Antibody substitutions against Bacillus ribosomal protein L29

The target was the 50S ribosomal protein L29 from Bacillus: MDEKTKELMKERINELKSELKQSVEEKEVVQSFINKQEGSIPTVVNDTLRRQIRKLTSNIKSIEASLKHYE

The starting antibody Fv, numbered sequentially along each chain, was: VH: QVQLVESGGGLVKPGGSLRLSCVSSGFKISKHRMSWVRQAPGGGLEWVANINLDGDKIYYVDSVKGRFTSSRDNTKNSLFLQLNSLRAEDTGIYYCTRNRSFDQNWGQGTLVTVSS VL: DVVLTQSPLSLPVILGQPASISCRSSQSLLILLFPYYFNWFQQRPGQSPRRLIYKVSERASGVPERFSGSGSGTDFTLEISRVEAEDVGIYYCMQDLVSSLTFGQGTKVEIK

The two are predicted to dock like this:
């Protein structure tokens, strides 16, 4: 595998690590908000936040699988 | 909400120059890979340039190398594309994009017309 | 360089019927190294492109379930299970290679 391709793979890995960090941090913020406010926010808002948690969880798993491809 | 707004397009003669801008909001451009993509009238999509995540490498399609230069200004959250030595085949709508593995954002585009 | 070749380039469709678009990559090695970044885009008349499918088969937010993507190696497919009038437009496959965004030529979908 040539040096250009190795460099592109390194850039992809760097992007994935950044996306993973951002997604984990965002999930922690949303989950913390839900935990502090559970039962005291409208059902529609609570459902929206829980859908966001599920989406972030799915994205994190997908990013982790992609990173595993380059191991 | 993520927004990308391109500007700076216009009518210019062959050999002329234009400077395109992309103003971004809702995210920091310094933390994402950004791209320029163009579309000729009635034609398909063509990638023009990628600015990598760290901002230290910029990749260009061969047909524009040496003529186009992209840059970013993190303090203005803006991406720029300098178009020099323009040719008729450079005519099209120019989009800027933010590229992520699970989403991608496009601006509305700015029209560049190169005609005698 | 990677070339994506779409088939067909023009696709007249019948409302309520299925439709299928194929995309083939010229470089299997590069696809193997970057397998998760194959995308399908839709461009409705007068609009900017929007992503329908990412990572070969994942629907983007707000994309109807009638759109599905599949494929492996060098061969990829976008399917519309039941065509609706709003599906008119041009569809592009795209491989994200980090250094470039390689697009297919586009497939124009029109209602018969």
């Amino acid at each position: 595998m040539d040096e250009k391709t190795k460099e592109l793979m390194k850039e992809r890995i760097n992007e994935l690590k950044s996306e993973l960090k951002q997604s984990v941090e965002e999930k922690e913020v949303v989950q913390s908000f839900i935990n502090k406010q559970e039962g005291s926010i409208p059902t529609v808002v609570n459902d929206t936040l829980r859908r966001q948690i599920r989406k972030l969880t799915s994205n994190i798993k997908s990013i982790e699988a992609s990173l595993k491809h380059y191991e | 909400q993520v927004q990308l707004v391109e500007s700076g397009g216009g009518l210019v003669k062959p050999g002329g120059s234009l400077r395109l801008s992309c103003v971004s909001s809702g995210f920091k451009i310094s933390k994402h890979r950004m791209s320029w993509v163009r579309q000729a009238p009635g034609g398909g999509l063509e990638w023009v340039a990628n600015i990598n995540l760290d901002g230290d490498k910029i990749y260009y399609v061969d047909s524009v190398k040496g003529r186009f230069t992209s840059s970013r200004d993190n303090t203005k959250n803006s991406l720029f594309l300098q178009l020099n030595s323009l040719r008729a085949e450079d005519t099209g709508i120019y989009y800027c994009t933010r590229n992520r593995s699970f989403d991608q954002n496009w601006g509305q585009g700015t029209l560049v017309t190169v005609s005698s | 360089d990677v070339v994506l070749t779409q088939s067909p380039l023009s696709l007249p469709v019948i409302l309520g019927q299925p439709a299928s678009i194929s995309c083939r990559s010229s470089q299997s090695l590069l696809i193997l190294l970057f397998p998760y970044y194959f995308n399908w885009f839709q461009q409705r008349p007068g609009q900017s492109p929007r992503r329908l499918i990412y990572k070969v088969s994942e629907r983007a937010s707000g994309v109807p379930e009638r759109f599905s993507g599949s494929g492996s190696g060098t061969d990829f497919t976008l399917e519309i299970s039941r065509v609706e009038a709003e599906d008119v437009g041009i569809y592009y496959c795209m491989q994200d290679l980090v250094s470039s965004l390689t697009f297919g030529q586009g497939t124009k979908v029109e209602i018969k």

All structures and binding changes here were computed, not measured, and each outcome reflects how a structure prediction model scored the variant's interface.

The first round, light Pro35Asp/Asp96Ser, was predicted to diminish binding sharply. Light Pro35 had rested against target His69, whereas aspartate found no steady partner. Light Asp96 had held target Arg12 through a salt bridge and a backbone hydrogen bond, and the short, neutral serine only grazed it. Losing that charge pair was a plausible cause, and the starting design remained the baseline.

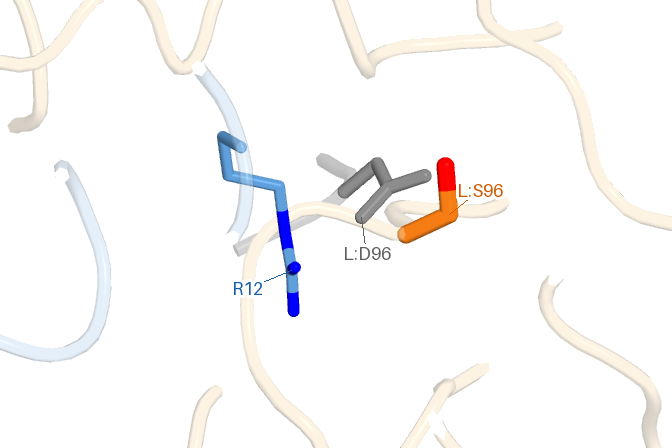
Light Asp96Ser beside target Arg12, with the old side chain in gray, the new one in orange and the target in blue. Each close-up shows one of several predicted models, with close polar atoms joined by dashes; a bond that most other predictions lack is treated as absent in the text.

Heavy Ser101Leu/light Pro35Ile ranked better and became the baseline. Leucine gave up the serine's side-chain hydrogen bond to target Glu19 but kept the backbone one, while heavy Arg100 gained a salt bridge and heavy Phe102 a backbone hydrogen bond to the same glutamate. Light Ile35 packed against target Ser66 instead of His69. The heavy CDR3 loop may have settled more closely around Glu19, though neither substitution was tested alone.

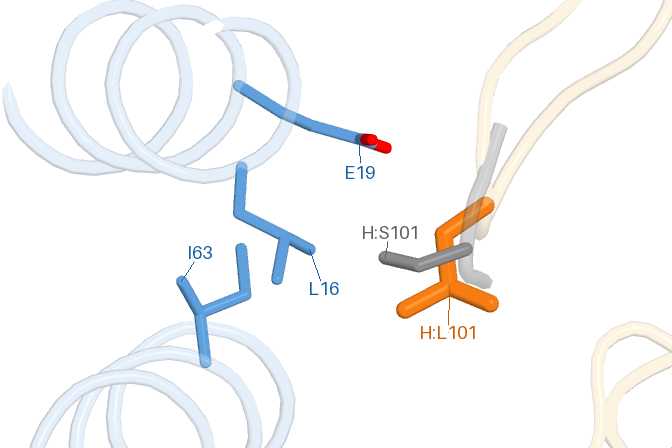
Heavy Ser101Leu with target Leu16, Glu19 and Ile63.

Next came heavy Lys31Arg/His32Asn, which was predicted to boost binding. The old residues had only brushed the target. Heavy Arg31 made backbone hydrogen bonds with target Ser18 and Gln22, packed against Gln22 and formed a salt bridge with Glu25. Heavy Asn32 also hydrogen-bonded to Gln22, as did heavy Arg98. Arginine's reach and asparagine's compact amide seemed to suit this polar patch, and both were carried forward.

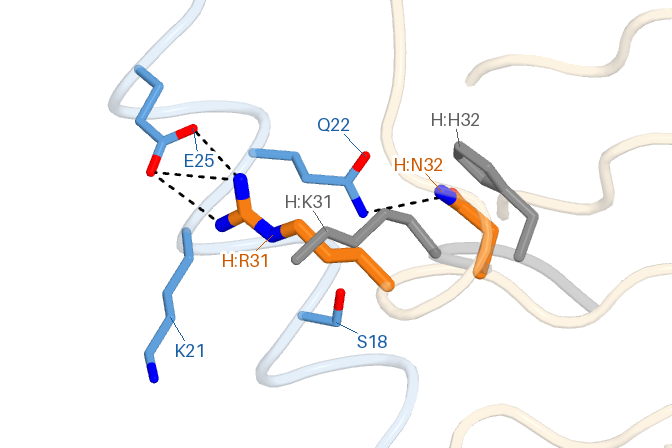
Heavy Lys31Arg/His32Asn with target Ser18, Lys21, Gln22 and Glu25.

Heavy Leu53Tyr/light Leu33Lys was inferior by the score and was dropped. Heavy Leu53 had packed against target Asn14 and Ser18; tyrosine shifted to Glu15 and Ser18, hydrogen-bonding to the serine. Light Leu33 had nestled among target Arg12, Ile13, Leu16 and Tyr70, but lysine made no lasting contact. A positive charge probably fitted poorly on a largely greasy patch beside an arginine.

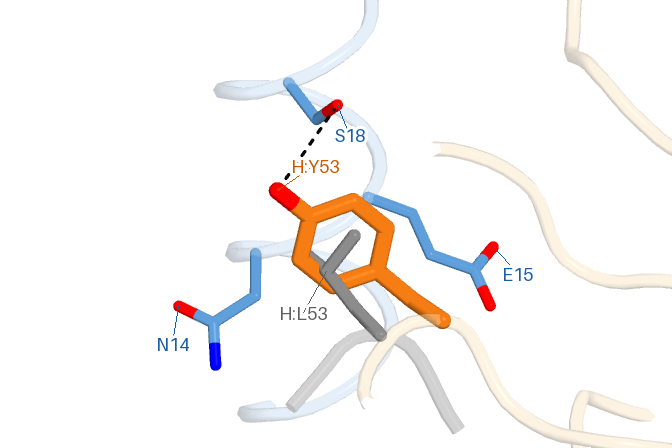
Heavy Leu53Tyr with target Asn14, Glu15 and Ser18.

With light Leu33Ile/Arg59Leu, predicted binding was essentially unchanged, so the baseline stayed. Light Ile33 kept the packing against target Arg12 and the backbone hydrogen bond to Tyr70, although it lost Ile13 and Leu16. Light Arg59 had only skimmed target Lys55, and leucine made no steady contact there. A similar hydrophobic side chain at light 33 appeared to be tolerated.

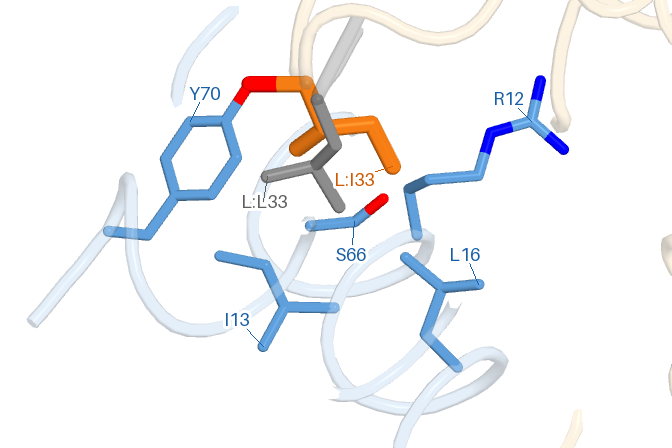
Light Leu33Ile with target Arg12, Ile13, Leu16, Ser66 and Tyr70.

Heavy Asn32Gln/light Tyr54Phe ranked worse and was set aside. Glutamine still hydrogen-bonded to target Gln22, but heavy Arg98 lost its bond to that residue, and heavy Arg31 and Phe102 lost backbone bonds to target Ser18 and Glu19. The longer amide may have nudged its neighbours out of place. Light Tyr54, in the framework, had been marginally near target Lys55 and Asn59, and phenylalanine lost even that.

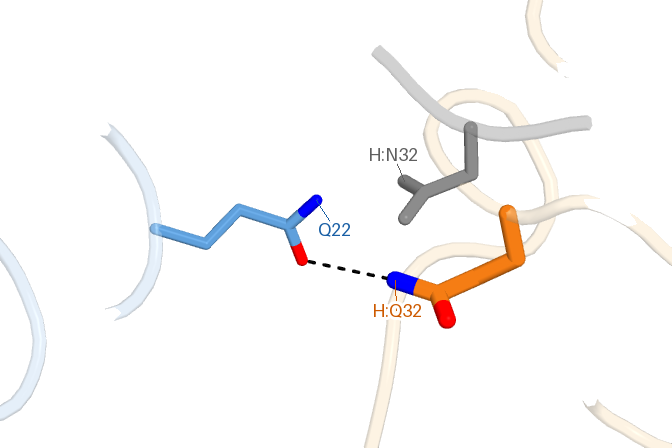
Heavy Asn32Gln with target Gln22.

The following round, heavy Arg31Lys/light Leu33Asn, was predicted to bind far worse and was not kept. Lysine preserved the charge, yet of the arginine's contacts it retained only the backbone hydrogen bond to target Gln22, losing the salt bridge to Glu25. Light Asn33 left the leucine's hydrophobic patch and merely brushed target His69 and Tyr70. Both losses could have contributed.

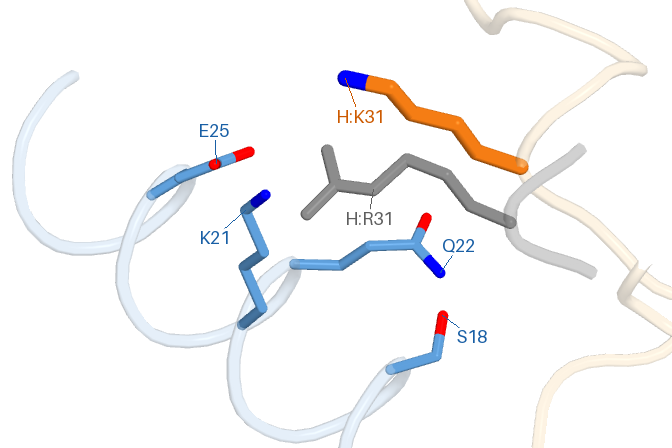
Heavy Arg31Lys with target Ser18, Lys21, Gln22 and Glu25.

Heavy Phe102His/light Tyr36Lys was predicted to stabilize the complex and became the new baseline. Histidine kept the phenylalanine's packing against target Asn59 and Ile63 and its backbone bond to Glu19, and added a side-chain hydrogen bond to Glu19. Heavy Leu101 also came to rest against target Leu16. A ring that could both pack and donate a hydrogen bond seemed well matched to this site. Light 36 had no steady target contact before or after, so the contacts did not reveal its share.

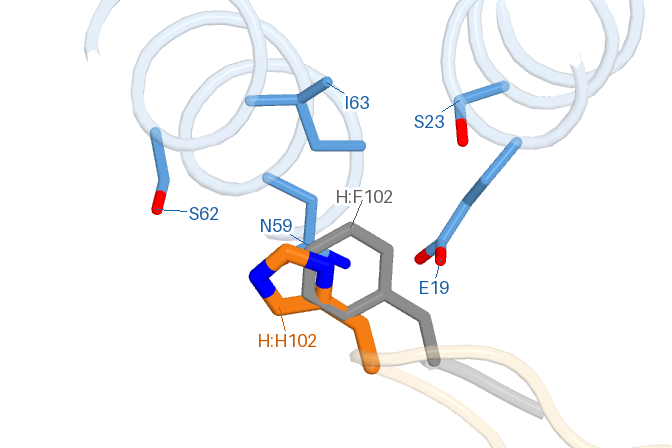
Heavy Phe102His with target Glu19, Ser23, Asn59, Ser62 and Ile63.

Heavy Arg100Gln/light Leu33Asn ranked below this baseline and was discarded. Glutamine still packed against target Glu19 and hydrogen-bonded to Gln22, but could not replace the arginine's salt bridge to Glu26. Light Leu33, by now lying against target Met9, Arg12 and Tyr70, again gave way to an asparagine that hardly met the target. Light Asp96 also lost its salt bridge to Arg12.

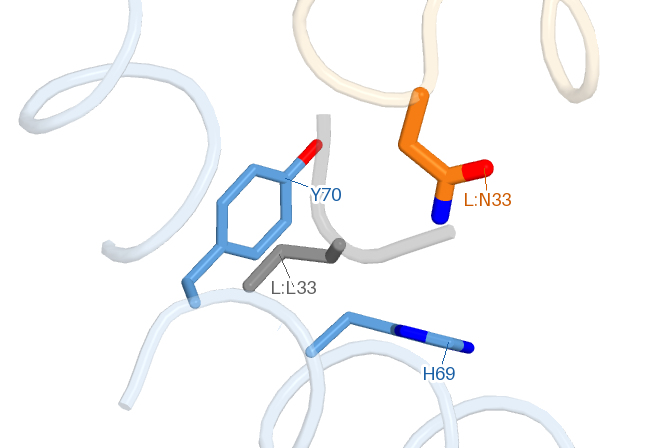
Light Leu33Asn with target His69 and Tyr70.

Heavy Leu53Tyr/light Asp96Ile was far inferior by the score, leaving the baseline in place. The antibody adopted a different pose, with heavy Tyr53 away from target Asn14 and Ser18 and against Glu26, Gln52, Lys55 and Leu56. Light Ile96 lost the aspartate's hold on target Arg12. Since the tyrosine had stayed near Ser18 in round four, removing the aspartate was the likelier cause of the move.

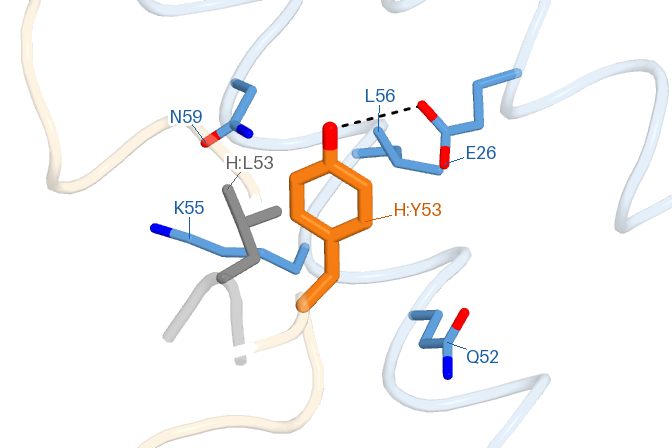
Heavy Leu53Tyr with target Glu26, Gln52, Lys55, Leu56 and Asn59.

Heavy Arg33Asn/light Val98Gln was predicted to destabilize the complex severely and was rejected. The model could not place the antibody reliably, so only the old contacts were informative. Heavy Arg33 had packed against target Glu15 and formed a salt bridge with it, while light Val98 had sat against target Leu8, Glu11 and Arg12. The amides would have supplied neither the charge nor the compact nonpolar surface.

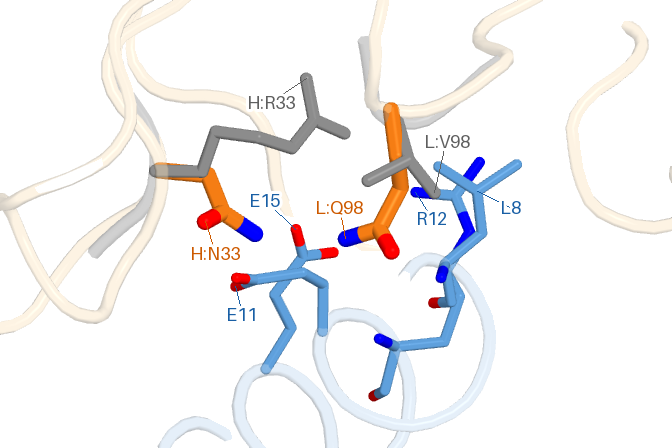
Light Val98Gln/heavy Arg33Asn with target Leu8, Glu11, Arg12 and Glu15.

Heavy Arg31Asp/Asp54Tyr ranked much worse and went no further. Heavy Tyr54 packed against and hydrogen-bonded to target Asn14, which the aspartate had hardly reached. Heavy Asp31, however, only grazed target Ser18 and Gln22 and lost the salt bridge to Glu25, and heavy Asn32 let go of Gln22. Reversing the charge near a glutamate probably outweighed any benefit from the tyrosine.

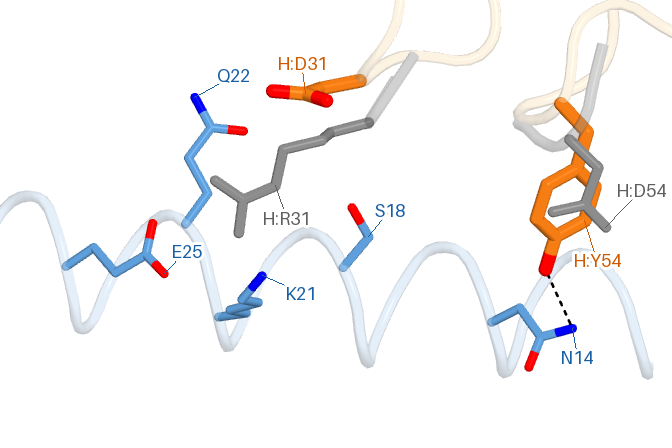
Heavy Arg31Asp/Asp54Tyr with target Asn14, Ser18, Lys21, Gln22 and Glu25.

For heavy Arg33His/light Ser61Ala, predicted binding fell steeply, and the baseline held. No reliable pose emerged. Light Ser61 had been only marginally in contact with target Lys55, so suspicion fell on heavy 33. Histidine, shorter and mostly neutral, would be a poor stand-in for an arginine paired with target Glu15, even though that arginine lay close to the like charge of target Arg12.

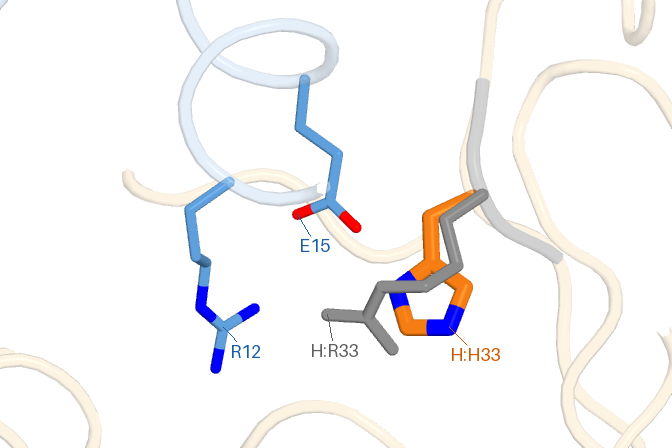
Heavy Arg33His with target Arg12 and Glu15.

Light Leu33Thr/Ile35Leu was predicted to bind worse and was not adopted. Threonine lost the leucine's packing against target Met9, Arg12 and Tyr70, while light 35 stayed peripheral with either side chain. Light Asp96 lost its salt bridge to Arg12, and light Val98 its packing against target Glu11 and Arg12. A larger hydrophobic residue at light 33 may have helped hold this arginine in position.

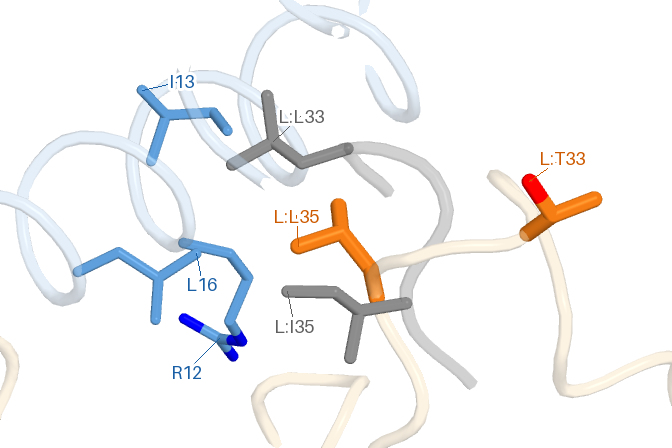
Light Leu33Thr/Ile35Leu with target Arg12, Ile13 and Leu16.

Heavy Lys57His/Arg100Met ranked far below the baseline, which was retained. The variant had no dependable pose. Heavy Lys57 had formed a salt bridge with target Glu7, and heavy Arg100 another with Glu26, besides contacting Glu19 and Gln22. Removing two positive charges facing this acidic helix was a likely explanation, though their separate costs were unknown.

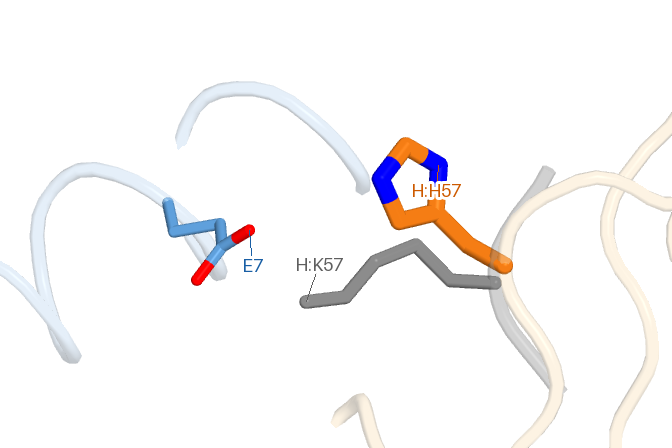
Heavy Lys57His with target Glu7.

Heavy Phe102, restored as His102Phe/light Leu33Asn, was predicted to diminish binding greatly, and the baseline stood. Phenylalanine packed against target Asn59, Ser62 and Ile63 but lost both of the histidine's hydrogen bonds to Glu19. Light Asn33 traded the leucine's contacts for target His69. The same asparagine had accompanied a smaller drop in round nine, hinting that the histidine mattered, although the partner substitution differed.

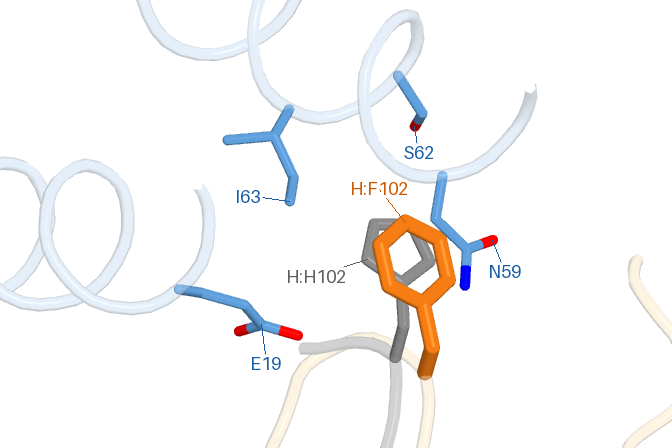
Heavy His102Phe with target Glu19, Asn59, Ser62 and Ile63.

The best design was therefore the one from round eight, carrying heavy Lys31Arg/His32Asn/Ser101Leu/Phe102His and light Pro35Ile/Tyr36Lys. It had a confidently modelled interface and was predicted to bind far better than the start.

Its sequence was: VH: QVQLVESGGGLVKPGGSLRLSCVSSGFKISRNRMSWVRQAPGGGLEWVANINLDGDKIYYVDSVKGRFTSSRDNTKNSLFLQLNSLRAEDTGIYYCTRNRLHDQNWGQGTLVTVSS VL: DVVLTQSPLSLPVILGQPASISCRSSQSLLILLFIKYFNWFQQRPGQSPRRLIYKVSERASGVPERFSGSGSGTDFTLEISRVEAEDVGIYYCMQDLVSSLTFGQGTKVEIK

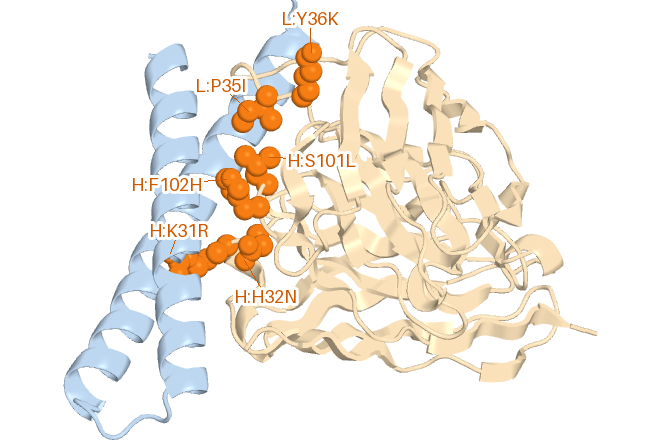
The whole final complex, with the target in pale blue, the binder in pale orange and the side chains that differ from the start as orange spheres.

Because substitutions came in pairs, the lessons for single positions remained inferences. The predictions favored positive charges along the target's acidic helix: heavy Lys57 for Glu7, heavy Arg33 for Glu15, heavy Arg31 for Glu25 and heavy Arg100 for Glu26. Between these, they favored a short amide at heavy 32 for target Gln22, and histidine at heavy 102 to bond with target Glu19 while packing against Asn59 and Ile63. Leucines at heavy 53 and 101 covered target Asn14, Ser18 and Leu16.

On the light chain, the predictions favored surrounding target Arg12 with an acid and nonpolar neighbours: aspartate at 96, valine at 98, and leucine or perhaps isoleucine at 33. They argued against removing or reversing the paired charges, putting polar or charged residues at light 33, and assuming that lysine could replace arginine at heavy 31 or glutamine could replace asparagine at heavy 32.